User: The target is a hotdog fold thioesterase from Sulfuracidifex metallicus: MTFLKCFLFLNWHLDLLSDVPNKESNISGLLGARVLRLDQGECEVEIPFKPELTRRGGVMNGGIISTAIDFTCGLAVSSVNDGIDQVTQELKVNFLEPMFKGPFKCHAKVIRKGKTTVVVYAEFVDSECRIGAVSLGTWFIIRDRKISSST

The starting design is an 81-residue minibinder: EHEFQLSDDYKLVVKEKDGKIYAIIYDKDGNLVDENSSKYRKSNNILRALVPVKIDGEKYIALVKIRADGSQIPVLVIRQA

Predicted structure:
């Protein structure tokens, strides 16, 4: 960790931190998400019904469904991402049916892996196999993180 | 070859050998908790693999990436049902 000044991090002397899933301290904990399967470009997540995540009328909040989709898609992208990081560029969700019969499943599949972008299709389904939402999204692959000179 | 502190209680060591990425879990006392490996895929000078490991009887998947030039990339450890 030497050189001529203070700096933060990369390319040689940085011990990188990893995420160990925490049941209650992140999005997966908020959702109660359980990863059932993660395999090269595919991810399946199970999400329980939680009354606190509903909207008026006792159905799953649309923003929560979208969060579950983004989480599931993000894992699927991570499994094929040959860069160093990724960001969601676009996520479109079409809500098809009210979702109130848990547990739910979110299925994500990478349908195109390009050099800079990854396109992912996802479905959110209830315990009776009704499709509550479908989604198509695009993730940007970050291949180089500029080492900050702090200036 | 690379070491990651997963929590106060566990660390992960990753290394590449013979076409595989190894993920090795140690507790804070240095005892081996689990060790596994998977064949990696290589693209853009990054080796990547999904390596199943167990910690305290719970299943996890370590999504490990290693740059060919030896620089580190964050690992992702995902609890599996």
């Amino acid at each position: 960790m030497t050189f001529l000044k203070c700096f933060l991090f990369l390319n040689w002397h940085l011990d990188l931190l990893s995420d160990v899933p925490n049941k209650e301290s992140n999005i997966s904990g908020l959702l109660g998400a359980r990863v059932l399967r993660l395999d090269q470009g595919e991810c399946e997540v199970e999400i329980p019904f939680k009354p606190e995540l509903t909207r008026r009328g006792g159905v799953m909040n649309g923003g929560i469904i979208s969060t579950a989709i983004d989480f599931t898609c993000g894992l699927a992208v991570s499994s094929v991402n040959d860069g160093i990081d990724q960001v969601t560029q676009e996520l479109k969700v079409n809500f098809l049916e009210p979702m109130f019969k848990g547990p739910f499943k979110c299925h994500a599949k990478v349908i195109r892996k390009g050099k800079t972008t990854v396109v992912v299709y996802a479905e959110f389904v209830d315990s009776e196999c009704r499709i509550g939402a479908v989604s198509l999204g695009t993730w940007f692959i970050i291949r180089d993180r500029k080492i900050s000179s702090s200036t | 070859e690379h070491e990651f502190q997963l929590s106060d209680d566990y660390k992960l060591v990753v290394k590449e050998k013979d076409g595989k990425i190894y993920a090795i879990i140690y507790d804070k006392d240095g005892n081996l908790v689990d060790e596994n490996s998977s064949k990696y895929r290589k693209s853009n000078n990054i080796l990547r693999a999904l390596v199943p490991v167990k910690i305290d009887g719970e299943k996890y998947i370590a999504l490990v990436k290693i740059r060919a030039d030896g620089s580190q990339i964050p690992v992702l450890v995902i609890r599996q049902a």

Where do they meet?

Expert: The binder's later strands and loops cover target strand residues R34 to D39, helix residues S78 to V80, and neighboring Q40 and N81 to I84. The structures and binding effects described here, however plausible, are computed rather than measured.

User: The first trial changes the binder's R to Y at position 67 and I to A at 73. What happens?

Expert: R67 grazes target I84, R143 and D144, while I73 packs against I84. The variant is a poorer predicted binder. It has no reliable pose, leaving the cause unclear.

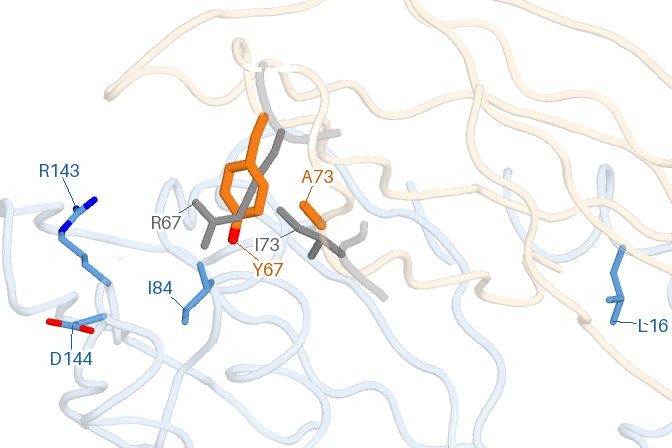
R to Y at 67 and I to A at 73 near target I84 and R143, with old side chains gray, new ones orange and target residues blue. Throughout, dashed lines are the polar contacts of just the one model drawn; only those that persist from model to model count as bonds in the text.

User: What about K to Y at position 65?

Expert: This strand lysine hydrogen-bonds to the target backbone at N81 and G83. The mutation is expected to reduce affinity greatly. No dependable pose emerges, but tyrosine probably cannot replace an ammonium group reaching two carbonyls.

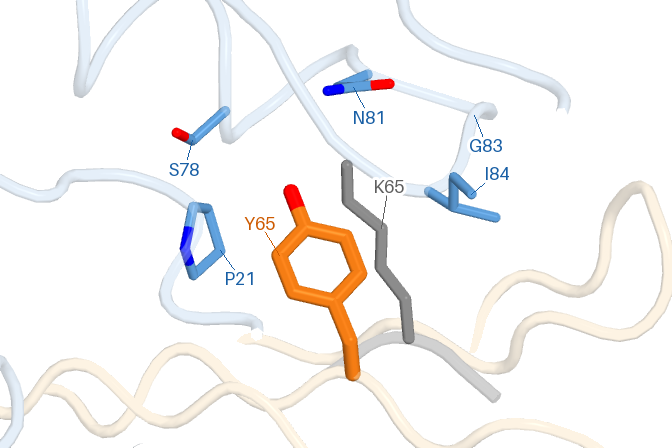
K to Y at 65 near target N81 and G83.

User: And I to V at position 46?

Expert: I46, on a strand, rests against target G83. Valine is computed to be favorable and enters the working design. It packs on target D82 as the binder shifts, and binder L50 gains target Q40, though binder I78 loses its packing. The smaller side chain may fit this loop more easily.

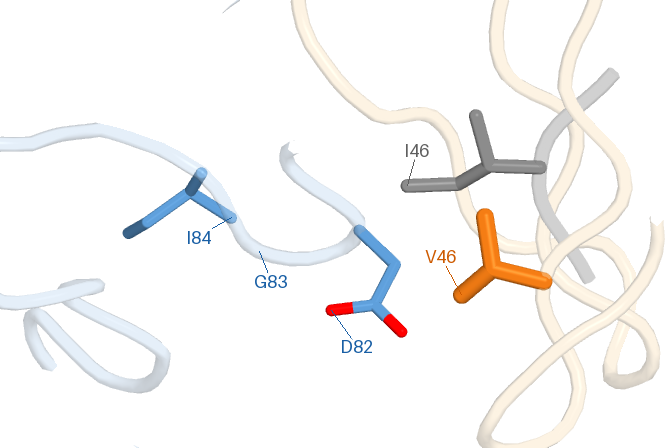
I to V at 46 near target D82 and G83.

User: L to V at position 76?

Expert: L76, on a strand, only brushes target S78. The change is predicted to destabilize the complex. Valine still brushes S78, but binder K65 trades its bond to target G83 for S78, and binder Q80 loses target L36, suggesting an indirect cost.

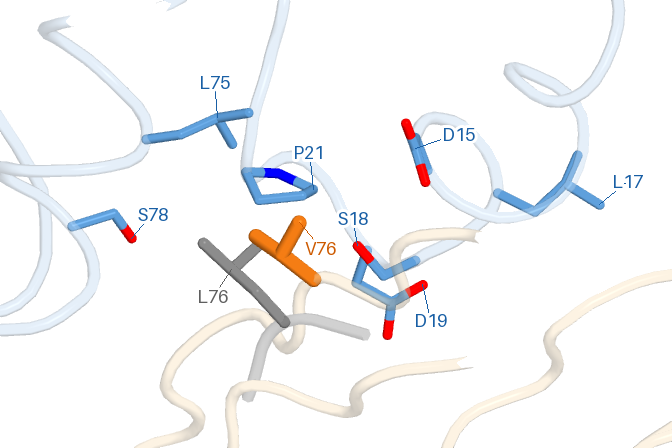
L to V at 76 near target L75 and S78.

User: R to F at position 67, with I to A at 73?

Expert: R67 skims target I84, and loop residue I73 packs on it. The pair is expected to enhance affinity and is carried forward. F67 packs on target I84 and R145, A73 has no lasting contact, and binder I78 regains target V35. A nonpolar ring plausibly suits I84, but neither mutation is tested alone.

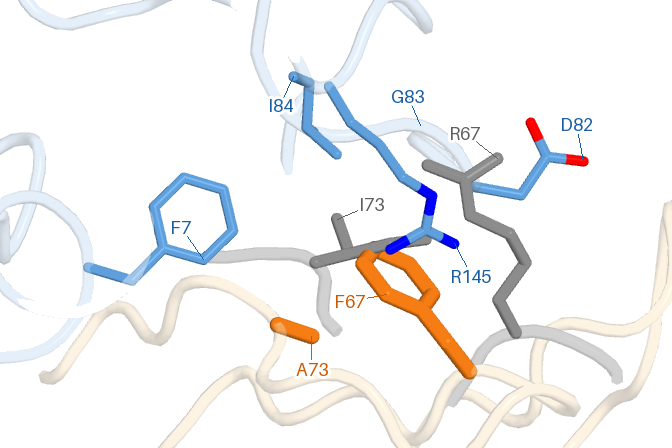
R to F at 67 and I to A at 73 near target I84 and R145.

User: R to K at both positions 41 and 48?

Expert: Both lie on strands. R41 packs on target Q40, while R48 hydrogen-bonds to Q40 and the S79 backbone and packs on V80 and D82. This is a far poorer predicted binder, with no trustworthy pose. Charge is preserved, so arginine's reach and branched hydrogen-bonding group may matter at one or both positions.

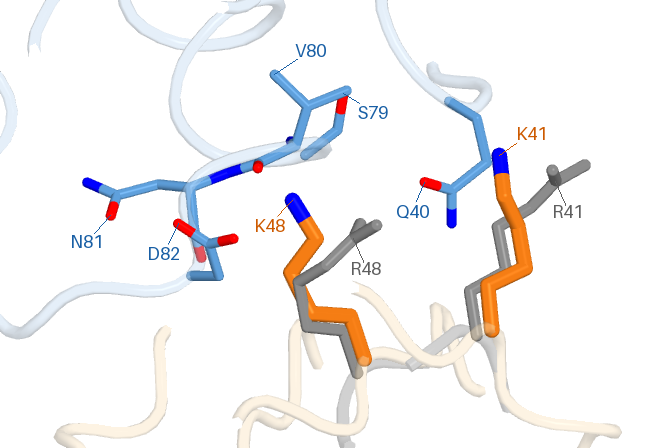
R to K at 41 and 48, overlaid on the earlier pose, near target Q40 and S79.

User: Q to L at position 80?

Expert: This loop glutamine hydrogen-bonds to the target's L36 backbone. Leucine is predicted to stabilize the complex and joins the working design. It packs on target V35, and that nonpolar contact may outweigh an exposed hydrogen bond for which water competes.

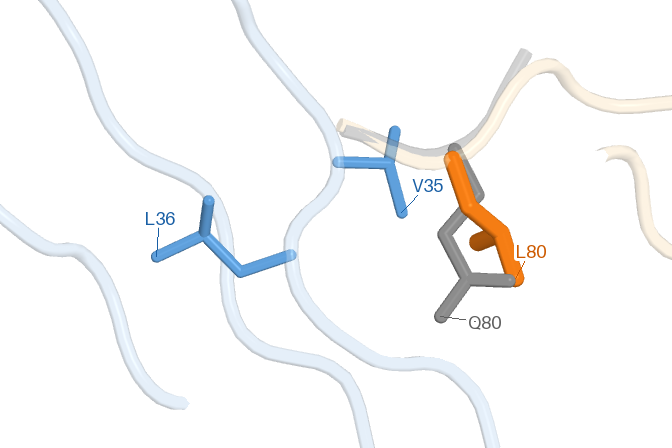
Q to L at 80 near target V35 and L36.

User: Q to L at position 72?

Expert: Q72, in a loop, lightly touches target R145. Here leucine is computed to be unfavorable. It finds no stable partner, and the shifted pose separates binder L63 from target L38 and binder P74 from target I84, which may explain the cost.

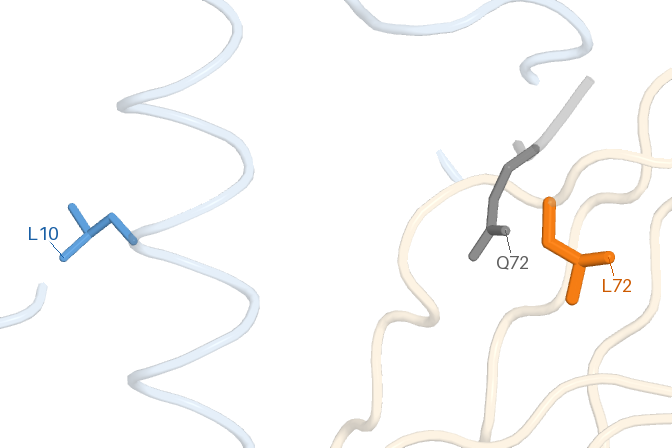
Q to L at 72 near target L10.

User: L to A at position 6?

Expert: L6, on the first strand, makes no consistent target contact. The mutation is expected to reduce affinity. Alanine makes none either, and although binder F4 gains target L10, binder L63 and P74 lose those same contacts. The effect seems indirect.

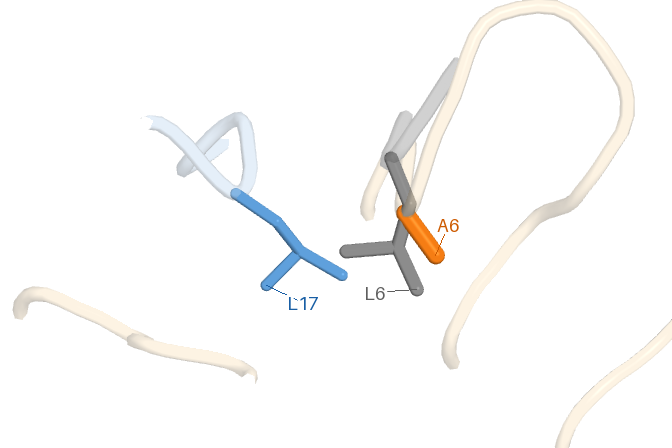
L to A at 6 near target L17, with the old binder overlaid on the new pose.

User: F to Y at position 67, with V to A at 77?

Expert: F67 packs on target I84, and strand residue V77 grazes target D15 and L16. Together the mutations are predicted to destabilize the complex severely. Y67 keeps I84 and adds a hydrogen bond to the target's G83 backbone, while A77 loses touch. Burying a hydroxyl or trimming the strand could be responsible.

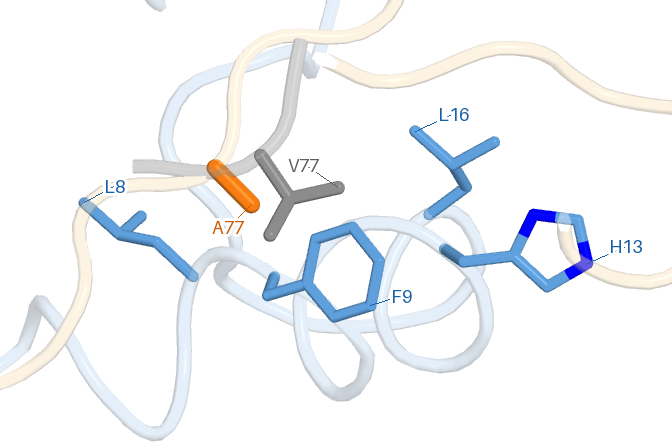
V to A at 77 near target H13 and L16.

User: N to R at position 44, with S to K at 71?

Expert: Both are in loops: N44 packs on and hydrogen-bonds to target D82, and S71 hydrogen-bonds to target R145. The result is a poorer predicted binder. Both bonds disappear, R44 approaches target K115, and K71 barely reaches R145. Repulsion between positive charges likely contributes.

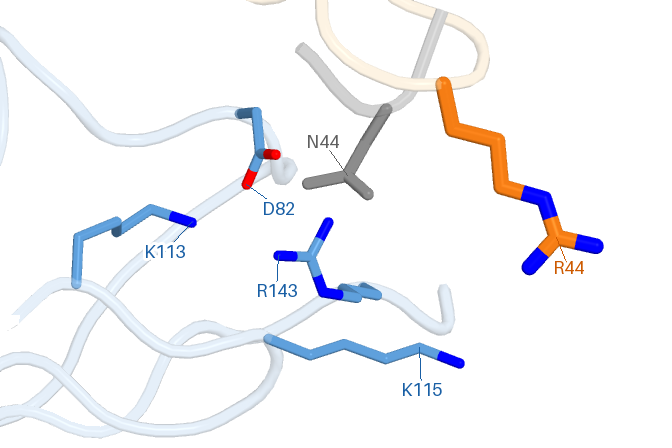
N to R at 44 near target D82 and K115.

User: P to S at position 74, with I to V at 78?

Expert: Loop residue P74 packs on target I84, and strand residue I78 on target V35. The combination is computed to be unfavorable. S74 only grazes target L8, while V78 keeps V35 and adds L38. Losing proline's packing and rigidity may matter, though the mutations are not separated.

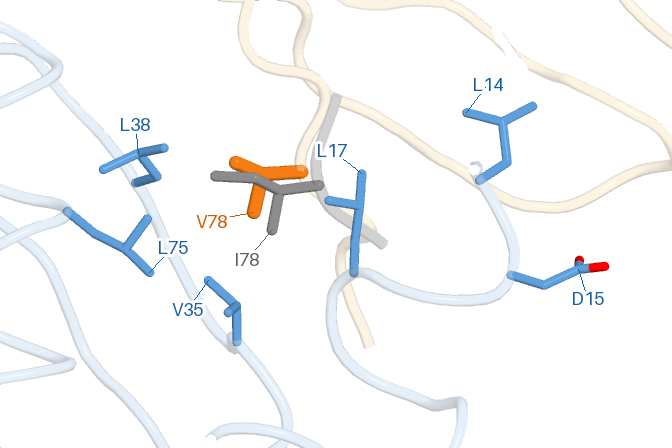
I to V at 78 near target V35 and L38.

User: Q to W at position 72?

Expert: The glutamine has just its glancing contact with target R145. Tryptophan is expected to reduce affinity. Like leucine, it finds no lasting partner, and binder L63 and P74 lose the same packing. This spot apparently offers hydrophobic side chains little.

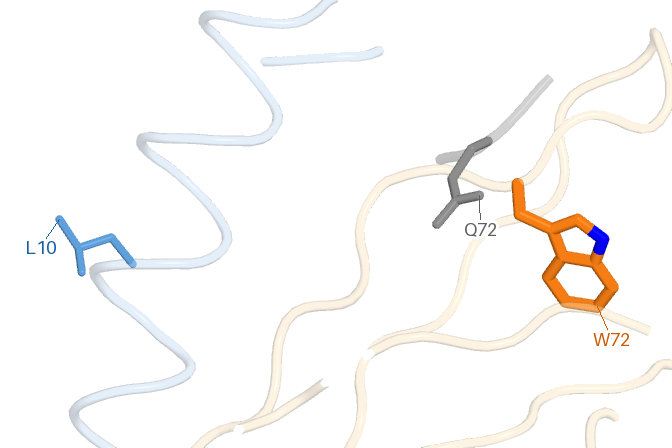
Q to W at 72 near target L10.

User: L to V at position 50?

Expert: This strand leucine packs on target L38, D39 and S79. Shortening it gives a much poorer predicted binder. Valine retains only D39, and the hydrogen bond to target Q40 passes from binder R48 to R41. Leucine's length seems necessary to span this patch.

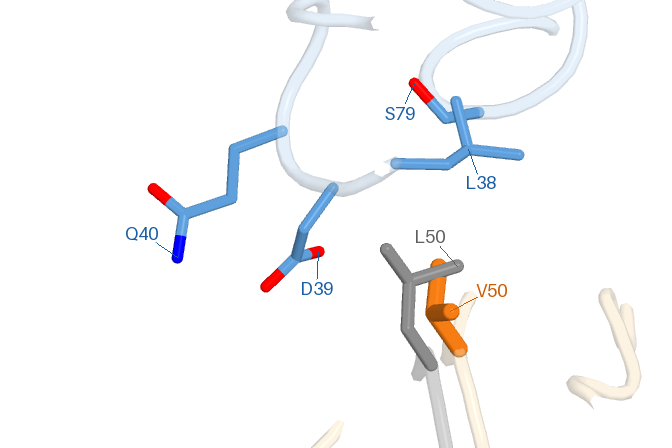
L to V at 50 near target L38, D39 and S79.

User: R to L at position 41?

Expert: R41 lies against target Q40. The swap is computed to be strongly unfavorable. Leucine still packs on Q40, so the contacts do not explain the drop.

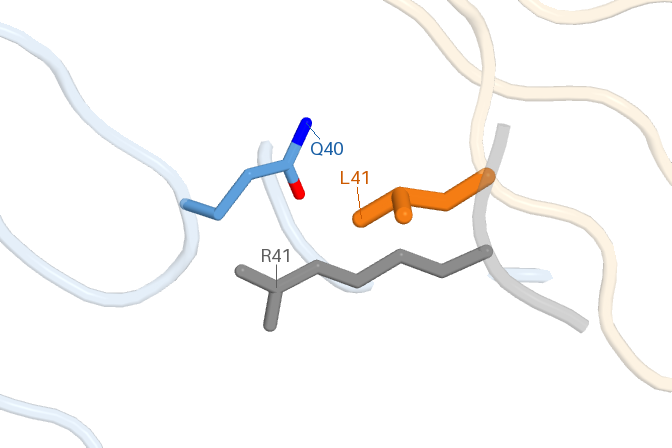
R to L at 41 near target Q40.

User: S to K at position 71, with Q to L at 72?

Expert: S71 hydrogen-bonds to target R145, which Q72 brushes. Affinity is expected to fall sharply. K71 packs on target M1, L72 has no steady partner, and binder L63 and P74 again lose packing. Since the leucine alone costs less, giving up the serine probably adds to the penalty.

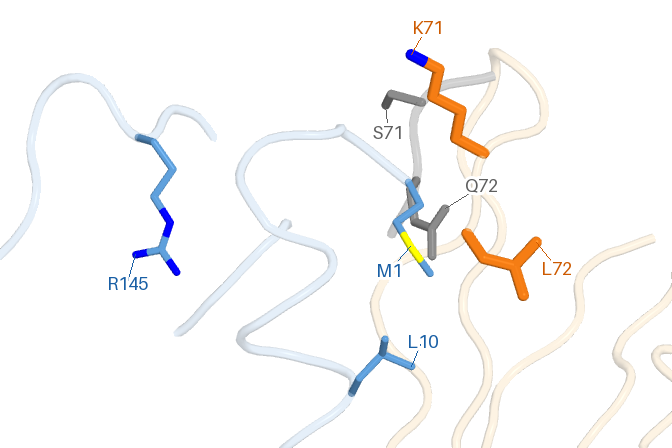
S to K at 71 and Q to L at 72 near target M1 and R145.

User: N to R at position 44, with A to N at 68?

Expert: N44 hydrogen-bonds to target D82, while loop residue A68 has no regular target contact. The pair is predicted to destabilize the complex. N68 finds no partner, and R44 again gives up D82 and sits near target K115, making it the likelier cause.

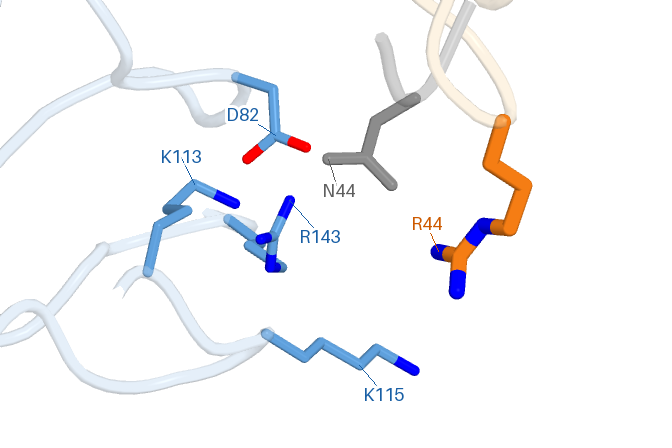
N to R at 44 near target D82, K113 and K115.

User: Which design comes out best overall?

Expert: The working design, a far better predicted binder than the start, with a confidently modelled interface. It carries I to V at 46, R to F at 67, I to A at 73 and Q to L at 80: EHEFQLSDDYKLVVKEKDGKIYAIIYDKDGNLVDENSSKYRKSNNVLRALVPVKIDGEKYIALVKIFADGSQAPVLVIRLA

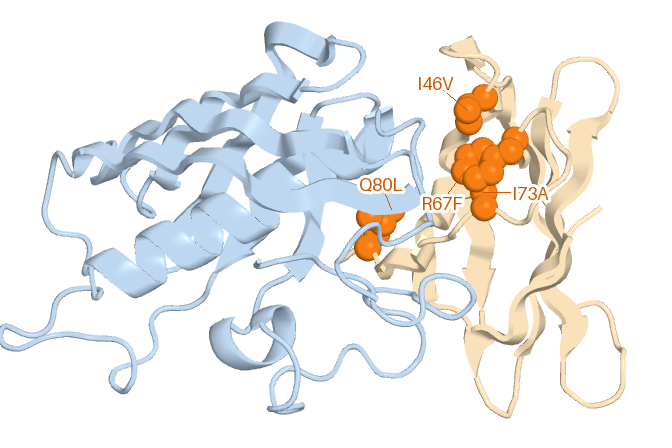
The final complex, with the target pale blue, the binder pale orange and mutated side chains as orange spheres.

User: What does this target want from a binder?

Expert: The predictions favor nonpolar packing supported by well-placed hydrogen bonds. Binder L50 and L63 cover target L38 and S79, binder I78 and L80 cover target V35, and binder F67 and P74 cover target I84, with a compact valine at 46 against target D82.

For polar contacts, they favor lysine at 65 for the target's N81 and G83 backbone, arginines at 41 and 48 around target Q40, and small neutral residues at 44 and 71 for target D82 and R145, although 44, 48 and 71 change only in paired mutations.

They disfavor positive charge near target K115 and R145, tyrosine at 65, leucine at 41, hydrophobic bulk at 72, and shortening the leucines at 6, 50 or 76, even where these have little or no contact with the target.